Designing a nanobody against a Deinococcus VapC toxin

The target is a VapC family toxin from a type II toxin-antitoxin system of Deinococcus. The binding site spans helices, strands and a loop, mixing hydrophobic side chains with acidic ones. Every structure and binding outcome here is computed, not measured.

Target sequence: MTTLAYLDTNALVKLYLPEAGGEEVVKLLDVVDGVVTSTLSYPESRSVFARALDRGLLGEEKYTEVLLAFEQDWPLAVRIEMTETIYRRAGDLMKPHPRLRTMDAVHLASALEAHRKYKLRFLTFDKVLREAAVALLGKKTVE

Starting binder, a 113-residue nanobody: QVQLVESGGGLVQPGRSLRLSCAASGYEFVFGRMAWYRQAPGKQRELVASILFGKHIKYADSVKGRFTISRDNGKNTVYLQMNSLKPEDTAVYYCNVGRDSYWGQGTQVTVSS

Co-folded model of the target and the binder:
């Protein structure tokens, strides 16, 4: 059965930026069939890269390299669309998990949808999102 | 429903080169991991090279520096350029996408005088 790593935006961008935790993401990718994420991750990642350039973490040449690598990788991921089902599910998560941020709820709703079809390994570096993911996907599904 | 078709194998003399290709079809997404494995007679199947997201590449020690894995996402195709071939490289070479999920039929590579 196909096993996918669900990466939220923060985990996904660690493949491209000099941030702590990138080696953990790479290790996970070595043991799964591929990656699944939300289509929200595209504009979120682009925002992260643009801010990294603006703040001087990246120079222009490195920014261009990062963007090209990201664009080459993006079609390789399974991408969960932000459909009405997804954003309504994200909304339904807010009352039982009031500390979730909007984007985290969309990621969790997207992971729940992906889990209907794929065996998942969910990776986030956000403690609040991780706790909600354990509650909804089960401890064995969450890194 | 996913199908993988390898090509480019053959009989060559030591020191020569071959380029293997693997075209994927019948899938609902492009896999994030593509790999080449090989199996010699009487041996276990072993990883030759893998490529993740175009950035993370691994090689078996025995082929490092001689073999190069690459992919063309537009054609959903993975390649193995095999230079400086040795008799020890003789095997059936298998394309793999996903970890253990989908395998090609294999293509024979024979390196002999």
């Amino acid at each position: 059965m196909t096993t996918l790593a669900y990466l939220d935006t923060n985990a996904l961008v660690k493949l491209y930026l000099p941030e702590a935790g990138g080696e953990e993401v790479v290790k996970l990718l070595d043991v799964v069939d591929g990656v699944v994420t939300s289509t929200l991750s595209y504009p979120e990642s682009r925002s992260v890269f643009a801010r990294a350039l603006d703040r001087g973490l990246l120079g222009e040449e490195k920014y261009t390299e990062v963007l090209l690598a990201f664009e080459q990788d993006w079609p390789l991921a399974v991408r969960i669309e932000m459909t009405e089902t997804i954003y309504r599910r994200a909304g339904d998560l807010m009352k039982p998990h009031p500390r979730l941020r909007t984007m985290d709820a969309v990621h969790l709703a997207s992971a729940l949808e992906a889990h209907r079809k794929y065996k998942l390994r969910f990776l986030t570096f956000d403690k609040v999102l991780r706790e909600a993911a354990v509650a909804l996907l089960g401890k064995k599904t969450v890194e | 429903q996913v199908q993988l078709v390898e090509s480019g194998g053959g009989l060559v003399q030591p020191g020569r080169s071959l380029r293997l290709s693997c075209a994927a079809s019948g899938y609902e997404f492009v896999f994030g991991r593509m790999a080449w494995y090989r199996q010699a007679p009487g041996k276990q199947r072993e990883l030759v090279a893998s490529i993740l997201f175009g950035k993370h590449i691994k090689y078996a020690d025995s082929v490092k520096g001689r073999f190069t894995i690459s992919r063309d996402n537009g054609k959903n195709t993975v390649y193995l350029q095999m230079n400086s071939l040795k008799p020890e490289d003789t095997a059936v070479y298998y394309c793999n996408v996903g970890r253990d999920s989908y395998w090609g039929q294999g293509t024979q590579v024979t390196v002999s005088s």

Numbering runs sequentially along each chain, not by an antibody scheme. Of the binder's three loops, CDR1 initially rests on target L76 and V78, CDR2 reaches target Y16, L29, V35 and D73, and CDR3 meets target V31 and D33. Each mutant is compared with the parent sequence, the best design so far, and its swaps are kept only if it becomes the new parent.

1. F31->I/S101->G/Y102->L. In CDR1, F31 grazes target D33 and L76; in CDR3, S101 grazes target T2 and D33, and Y102 has no stable contact. In silico, affinity is on par with the parent sequence. I31 also brushes target V78, while G101 and L102 have no stable contacts, suggesting that these positions contribute little in this pose.

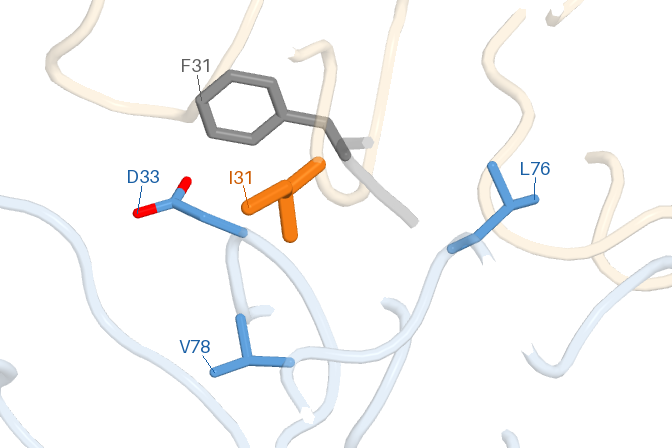
F31->I beside target D33, L76 and V78, with the old side chain gray, the new one orange and target residues blue. Here and below, any dashes link polar atoms that lie close in one sampled model; a bond that most other predictions lack is treated as absent in the text.

2. F31->Y/R33->H/G98->S/R99->F. Binder F31, R33 (CDR1) and G98 (CDR3) all skim target D33, while R99 (CDR3) hydrogen-bonds to it through the backbone and lies against target V31. This mutant is predicted to associate far less readily than the parent. No reliable pose emerges. Removing both arginines beside an acidic loop is a plausible cause.

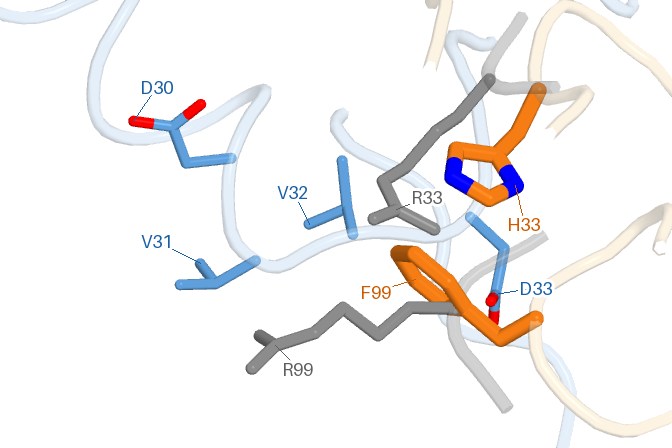
R99->F and R33->H with target D30, V31, V32 and D33.

3. V30->E. V30, in CDR1, rests against target L76. If the binder takes on this swap, its predicted engagement is preserved. E30 makes no lasting contact, and binder K58 loses its salt bridge to target D30. Binder L52 and R99 gain packing on target G34 and D33, which may compensate.

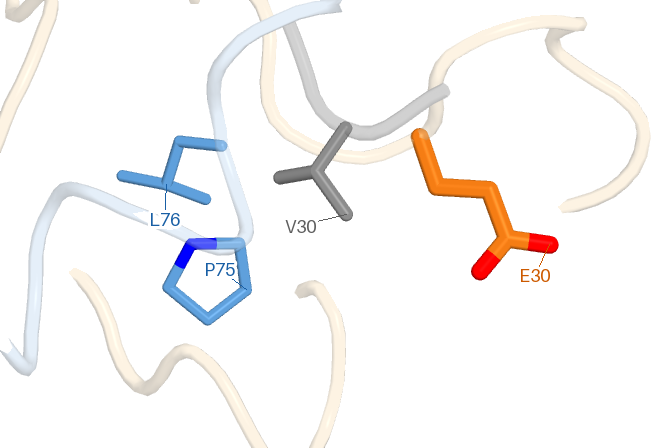
V30->E near target P75 and L76.

4. R33->K/F53->L/G54->A/K55->S. R33 skims target V32 and D33. In CDR2, F53 packs against target V35, D73 and L76, G54 grazes target D73, and K55 touches target Y16 and hydrogen-bonds to the target L15 backbone. The predicted consequence is strengthened binding, and this becomes the parent sequence. K33 hydrogen-bonds to the backbone of target L29, D30, V32 and D33; lysine's compact charged tip probably suits the carbonyls there. L53 keeps the phenylalanine's partners, A54 meets target Q72 and makes a backbone hydrogen bond to target D73, and S55 only grazes that aspartate. No single swap can be credited.

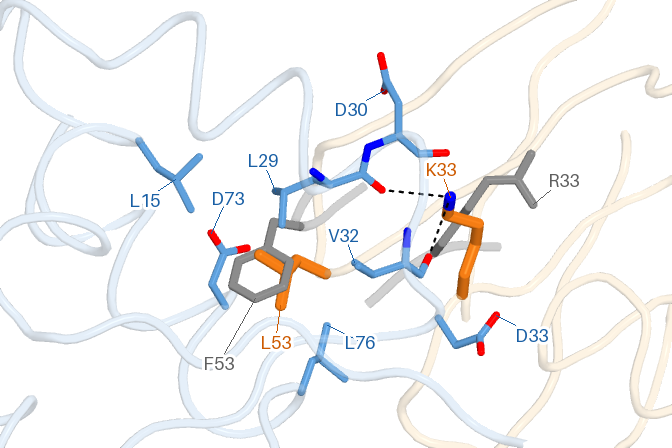
F53->L and R33->K among target L15, L29, D30, V32, D33, D73 and L76.

5. F29->V. In the current parent, F29 of CDR1 has no stable target contact. The mutant's modelled hold on the target is weaker. V29 has none either, but binder L53 loses target V35 and L76, and R99 loses its backbone hydrogen bond to target D33. The effect seems indirect, perhaps through loop shape.

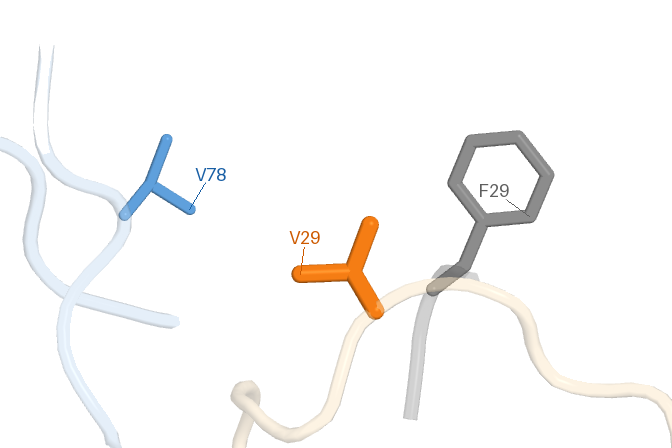
F29->V near target V78, with the old binder laid onto the new pose.

6. E28->D. E28, in CDR1, brushes target Y118. In silico, affinity matches the parent's. D28 brushes target K117 instead, so shortening this loosely engaged acid appears to matter little here.

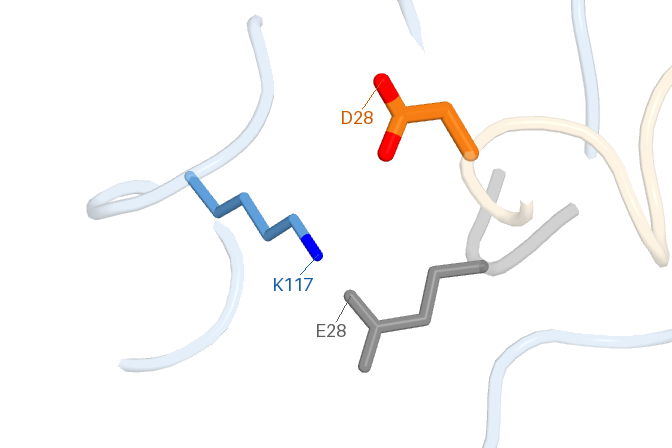
E28->D beside target K117.

7. L52->S/G98->A/R99->Y. L52 of CDR2 packs against target L29 and G34, G98 skims target D33, and R99 forms a salt bridge with that aspartate. Association is predicted to be far poorer. S52 only grazes target L29, and although A98 and Y99 contact target D33, the salt bridge is gone. Losing both hydrophobic packing and a charge pair probably explains the drop.

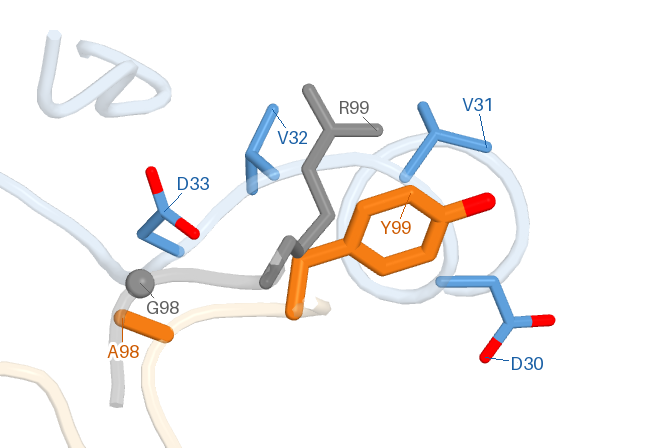
R99->Y and G98->A with target D30, V31, V32 and D33.

8. L52->V/A54->E/G98->S. L52 covers target L29 and G34, A54 meets target Q72 and D73, and G98 lies by target D33. With these swaps, predicted engagement is impaired. E54 adds packing on target L76 and S98 hydrogen-bonds to target D33, but V52 no longer reaches target G34. That shortfall, or placing an acid beside target D73, may outweigh the gains.

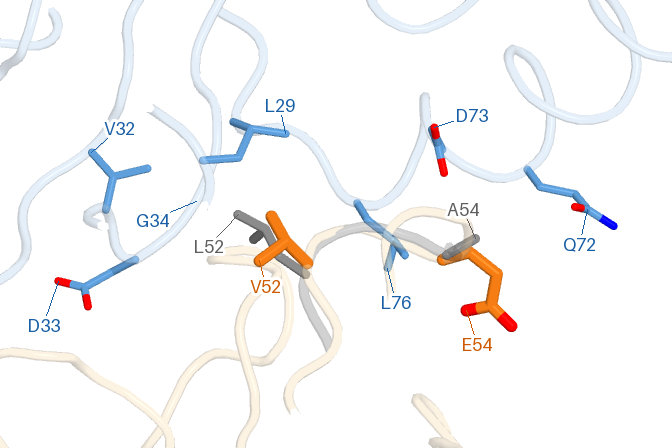
A54->E and L52->V with target L29, G34, Q72, D73 and L76.

9. S101->V. S101 now has no lasting target contact. The expected consequence is preserved binding. V101 makes none either, consistent with a tolerant position outside the interface.

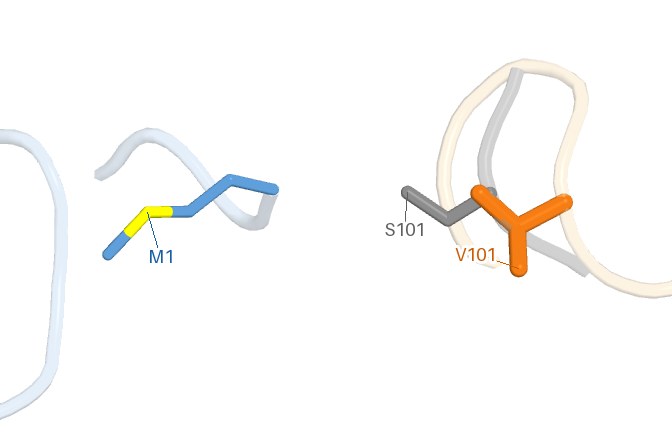
S101->V with target M1.

10. F31->R/G32->D/G98->Y. F31 packs against target V78, while G32 (CDR1) and G98 skim target D33. In this mutant, the computed grip is far weaker than the parent's. R31 touches target L76, A77 and V78 but sits close to target R79, and D32 lies beside target D33. Like-charge repulsion is a likely contributor, and the bulk of Y98 may be another.

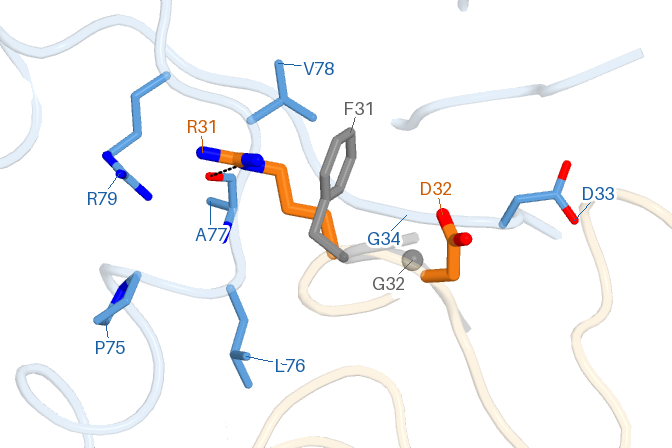
F31->R and G32->D with target D33, L76, A77, V78 and R79.

11. L53->K/G98->Y/R99->H. L53 sits against target V35, D73 and L76, while G98 borders target D33 and R99 pairs with it. In silico, affinity declines sharply, and the pose is too uncertain to read contacts from. Lysine would bring charge into a largely hydrophobic patch, and mostly neutral histidine would be a poor substitute in the salt bridge.

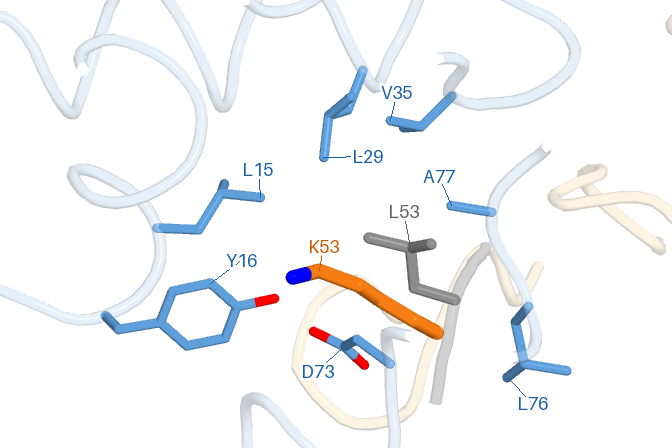
L53->K among target L15, L29, V35, D73 and L76, with the mutant laid onto the parent's pose.

12. E28->D/F29->V/G32->P. All lie in CDR1: E28 brushes target Y118, F29 has no stable contact, and G32 skims target D33. This mutant is predicted to associate far more readily, and it becomes the parent sequence. V29 packs against target L4, V78 and Y118. D28 hydrogen-bonds to target T2 and, through the backbone, to target Y118, while binder Y27 also engages target T2. Alone, E28->D is neutral and F29->V unfavorable, so context matters. P32 still only skims target D33, but may stiffen the loop into a shape that presents its neighbors; it is not tested alone.

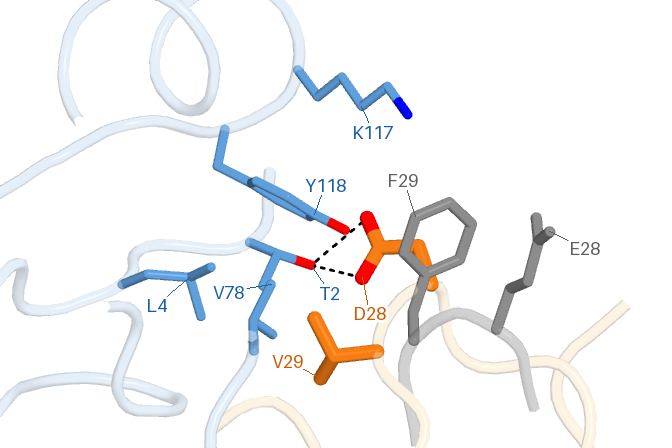
F29->V and E28->D with target T2, L4, V78, K117 and Y118.

13. Y27->L/D28->T/F31->L/L53->I. Y27 and D28 hydrogen-bond to target T2, F31 now rests on target L76, and L53 on target D73 and L76. If the binder takes on these swaps, predicted engagement is severely impaired. L31 and I53 keep those partners, but L27 and T28 disengage, and binder V29 loses target L4 and V78. The release of CDR1 is the likely cause.

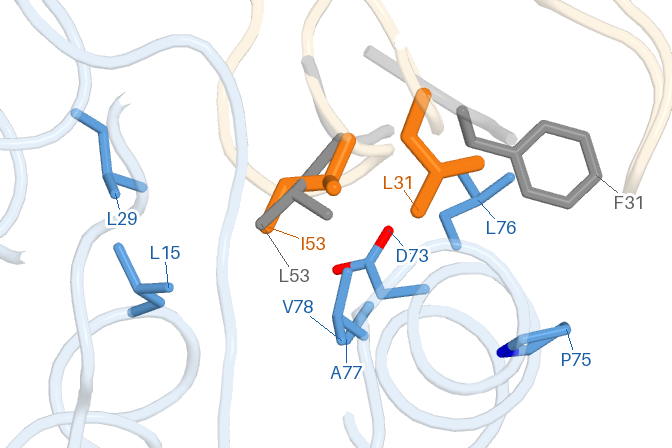
L53->I and F31->L with target L15, L29, D73, L76 and V78.

14. H56->V. H56, in CDR2, packs against target V26, L29 and D30, hydrogen-bonding to D30 and the V26 backbone. The predicted consequence is stronger binding, and the swap joins the parent sequence. V56 packs against target L15 and L29, and binder L53 adds target V35 and A77. A small hydrophobic side chain apparently fits these leucines well enough to outweigh the lost hydrogen bonds.

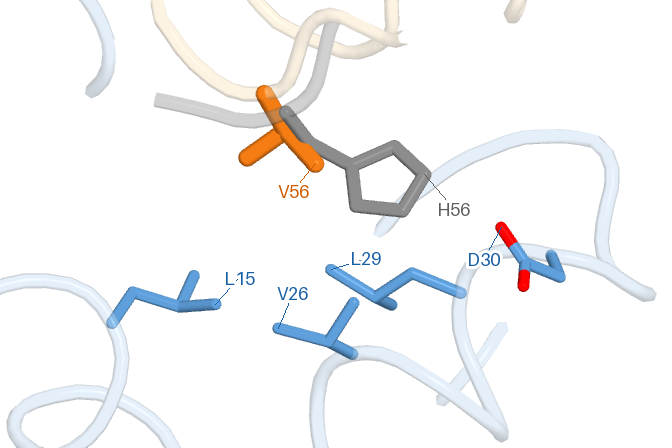
H56->V among target L15, V26, L29 and D30.

15. L52->S/L53->F/V56->Y/G98->Y. L52, L53 and V56 together cover target L15, L29, G34, V35, D73, L76 and A77, while G98 skims target D33. The mutant's modelled bond with the target is far weaker. The pose shifts: F53 reaches target L12 and L15, Y56 moves to target V26 and D30, and Y98 meets target T2 and D33. However, S52 disengages, and binder Y27 and D28 lose their hydrogen bonds to target T2. The added rings may lever CDR1 out of place.

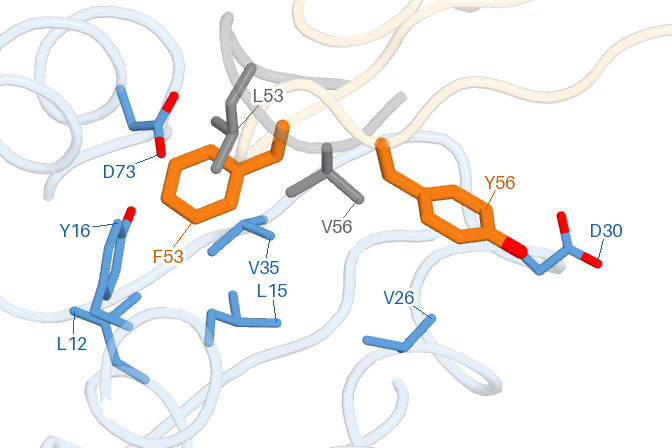
L53->F and V56->Y with target L12, L15, V26, D30, V35 and D73.

16. L52->N/S55->R/G98->P. L52 lies against target L29 and G34, S55 now hydrogen-bonds to target D73, and G98 borders target D33. In silico, affinity falls steeply, and no dependable pose is found. A polar group at 52, crowding at 55 or a constrained backbone at 98 could each be responsible.

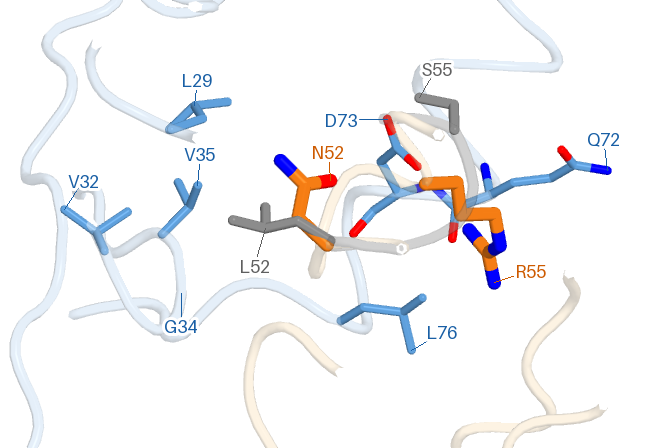
L52->N and S55->R near target L29, G34, Q72 and D73, with the mutant laid onto the parent's pose.

17. Y27->L/F31->K/L52->I. Y27 hydrogen-bonds to target T2, F31 rests on target L76, and L52 on target L29 and G34. This mutant is expected to associate less readily than the parent. K31 and I52 retain those partners, but L27 disengages, binder D28 loses its hydrogen bonds, and V29 leaves target V78. Again, CDR1 seems to loosen as a unit.

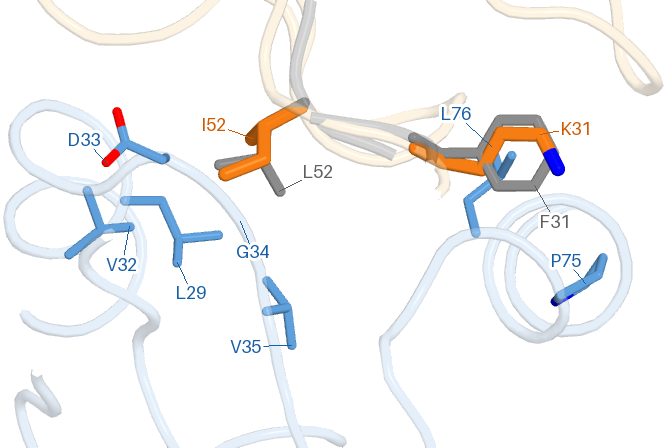
L52->I and F31->K with target L29, G34, V35 and L76.

18. F31->V. F31 packs against target L76. With this swap, predicted engagement is impaired. V31 still touches target L76, yet binder Y27 loses packing on target T2, D28 its bond to target Y118, and V29 its contact with target V78. The ring probably supports this CDR1 arrangement, which could explain why isoleucine is tolerated in mutant 1, before the arrangement forms.

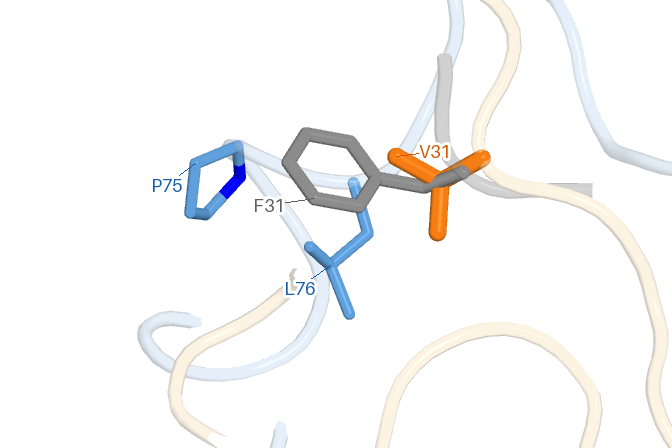
F31->V beside target P75 and L76.

The best design is mutant 14, carrying E28->D/F29->V/G32->P/R33->K/F53->L/G54->A/K55->S/H56->V. It is predicted to bind far better than the starting nanobody, with a confidently modelled interface.

Final sequence: QVQLVESGGGLVQPGRSLRLSCAASGYDVVFPKMAWYRQAPGKQRELVASILLASVIKYADSVKGRFTISRDNGKNTVYLQMNSLKPEDTAVYYCNVGRDSYWGQGTQVTVSS

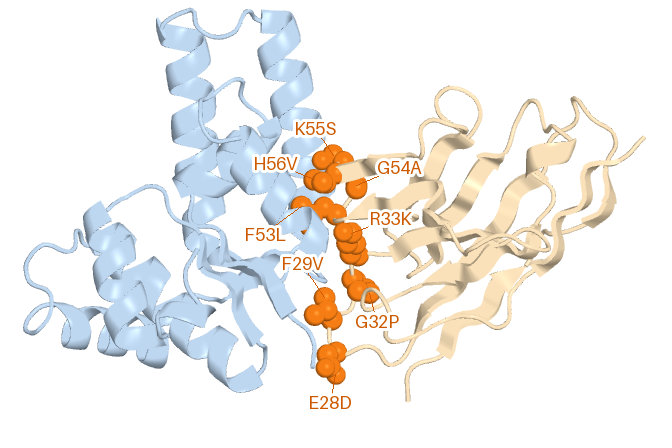
The final complex, with the target pale blue, the binder pale orange and side chains that differ from the start as orange spheres.

What does this target want? The predictions favor a CDR1 that works as a unit: hydrogen-bonding Y27 and D28 at target T2, a small hydrophobic V29 against target L4, V78 and Y118, and aromatic F31 on target L76, with P32 alongside. In CDR2 they favor aliphatic L52, L53 and V56 over target L15, L29, V35 and L76, and small A54 and S55 beside target D73. Around target D30 and D33 they favor positive charge, supplied by binder K33, K58 and R99.

They disfavor shrinking binder F31 in the final loop, and taking V29 without its accompanying swaps. Other warnings come only from combined swaps and are less certain: avoid polar or charged residues at binder positions 52 and 53, a large ring at 56, like charges near target D33 or R79, and replacing binder Y27, G98 or R99.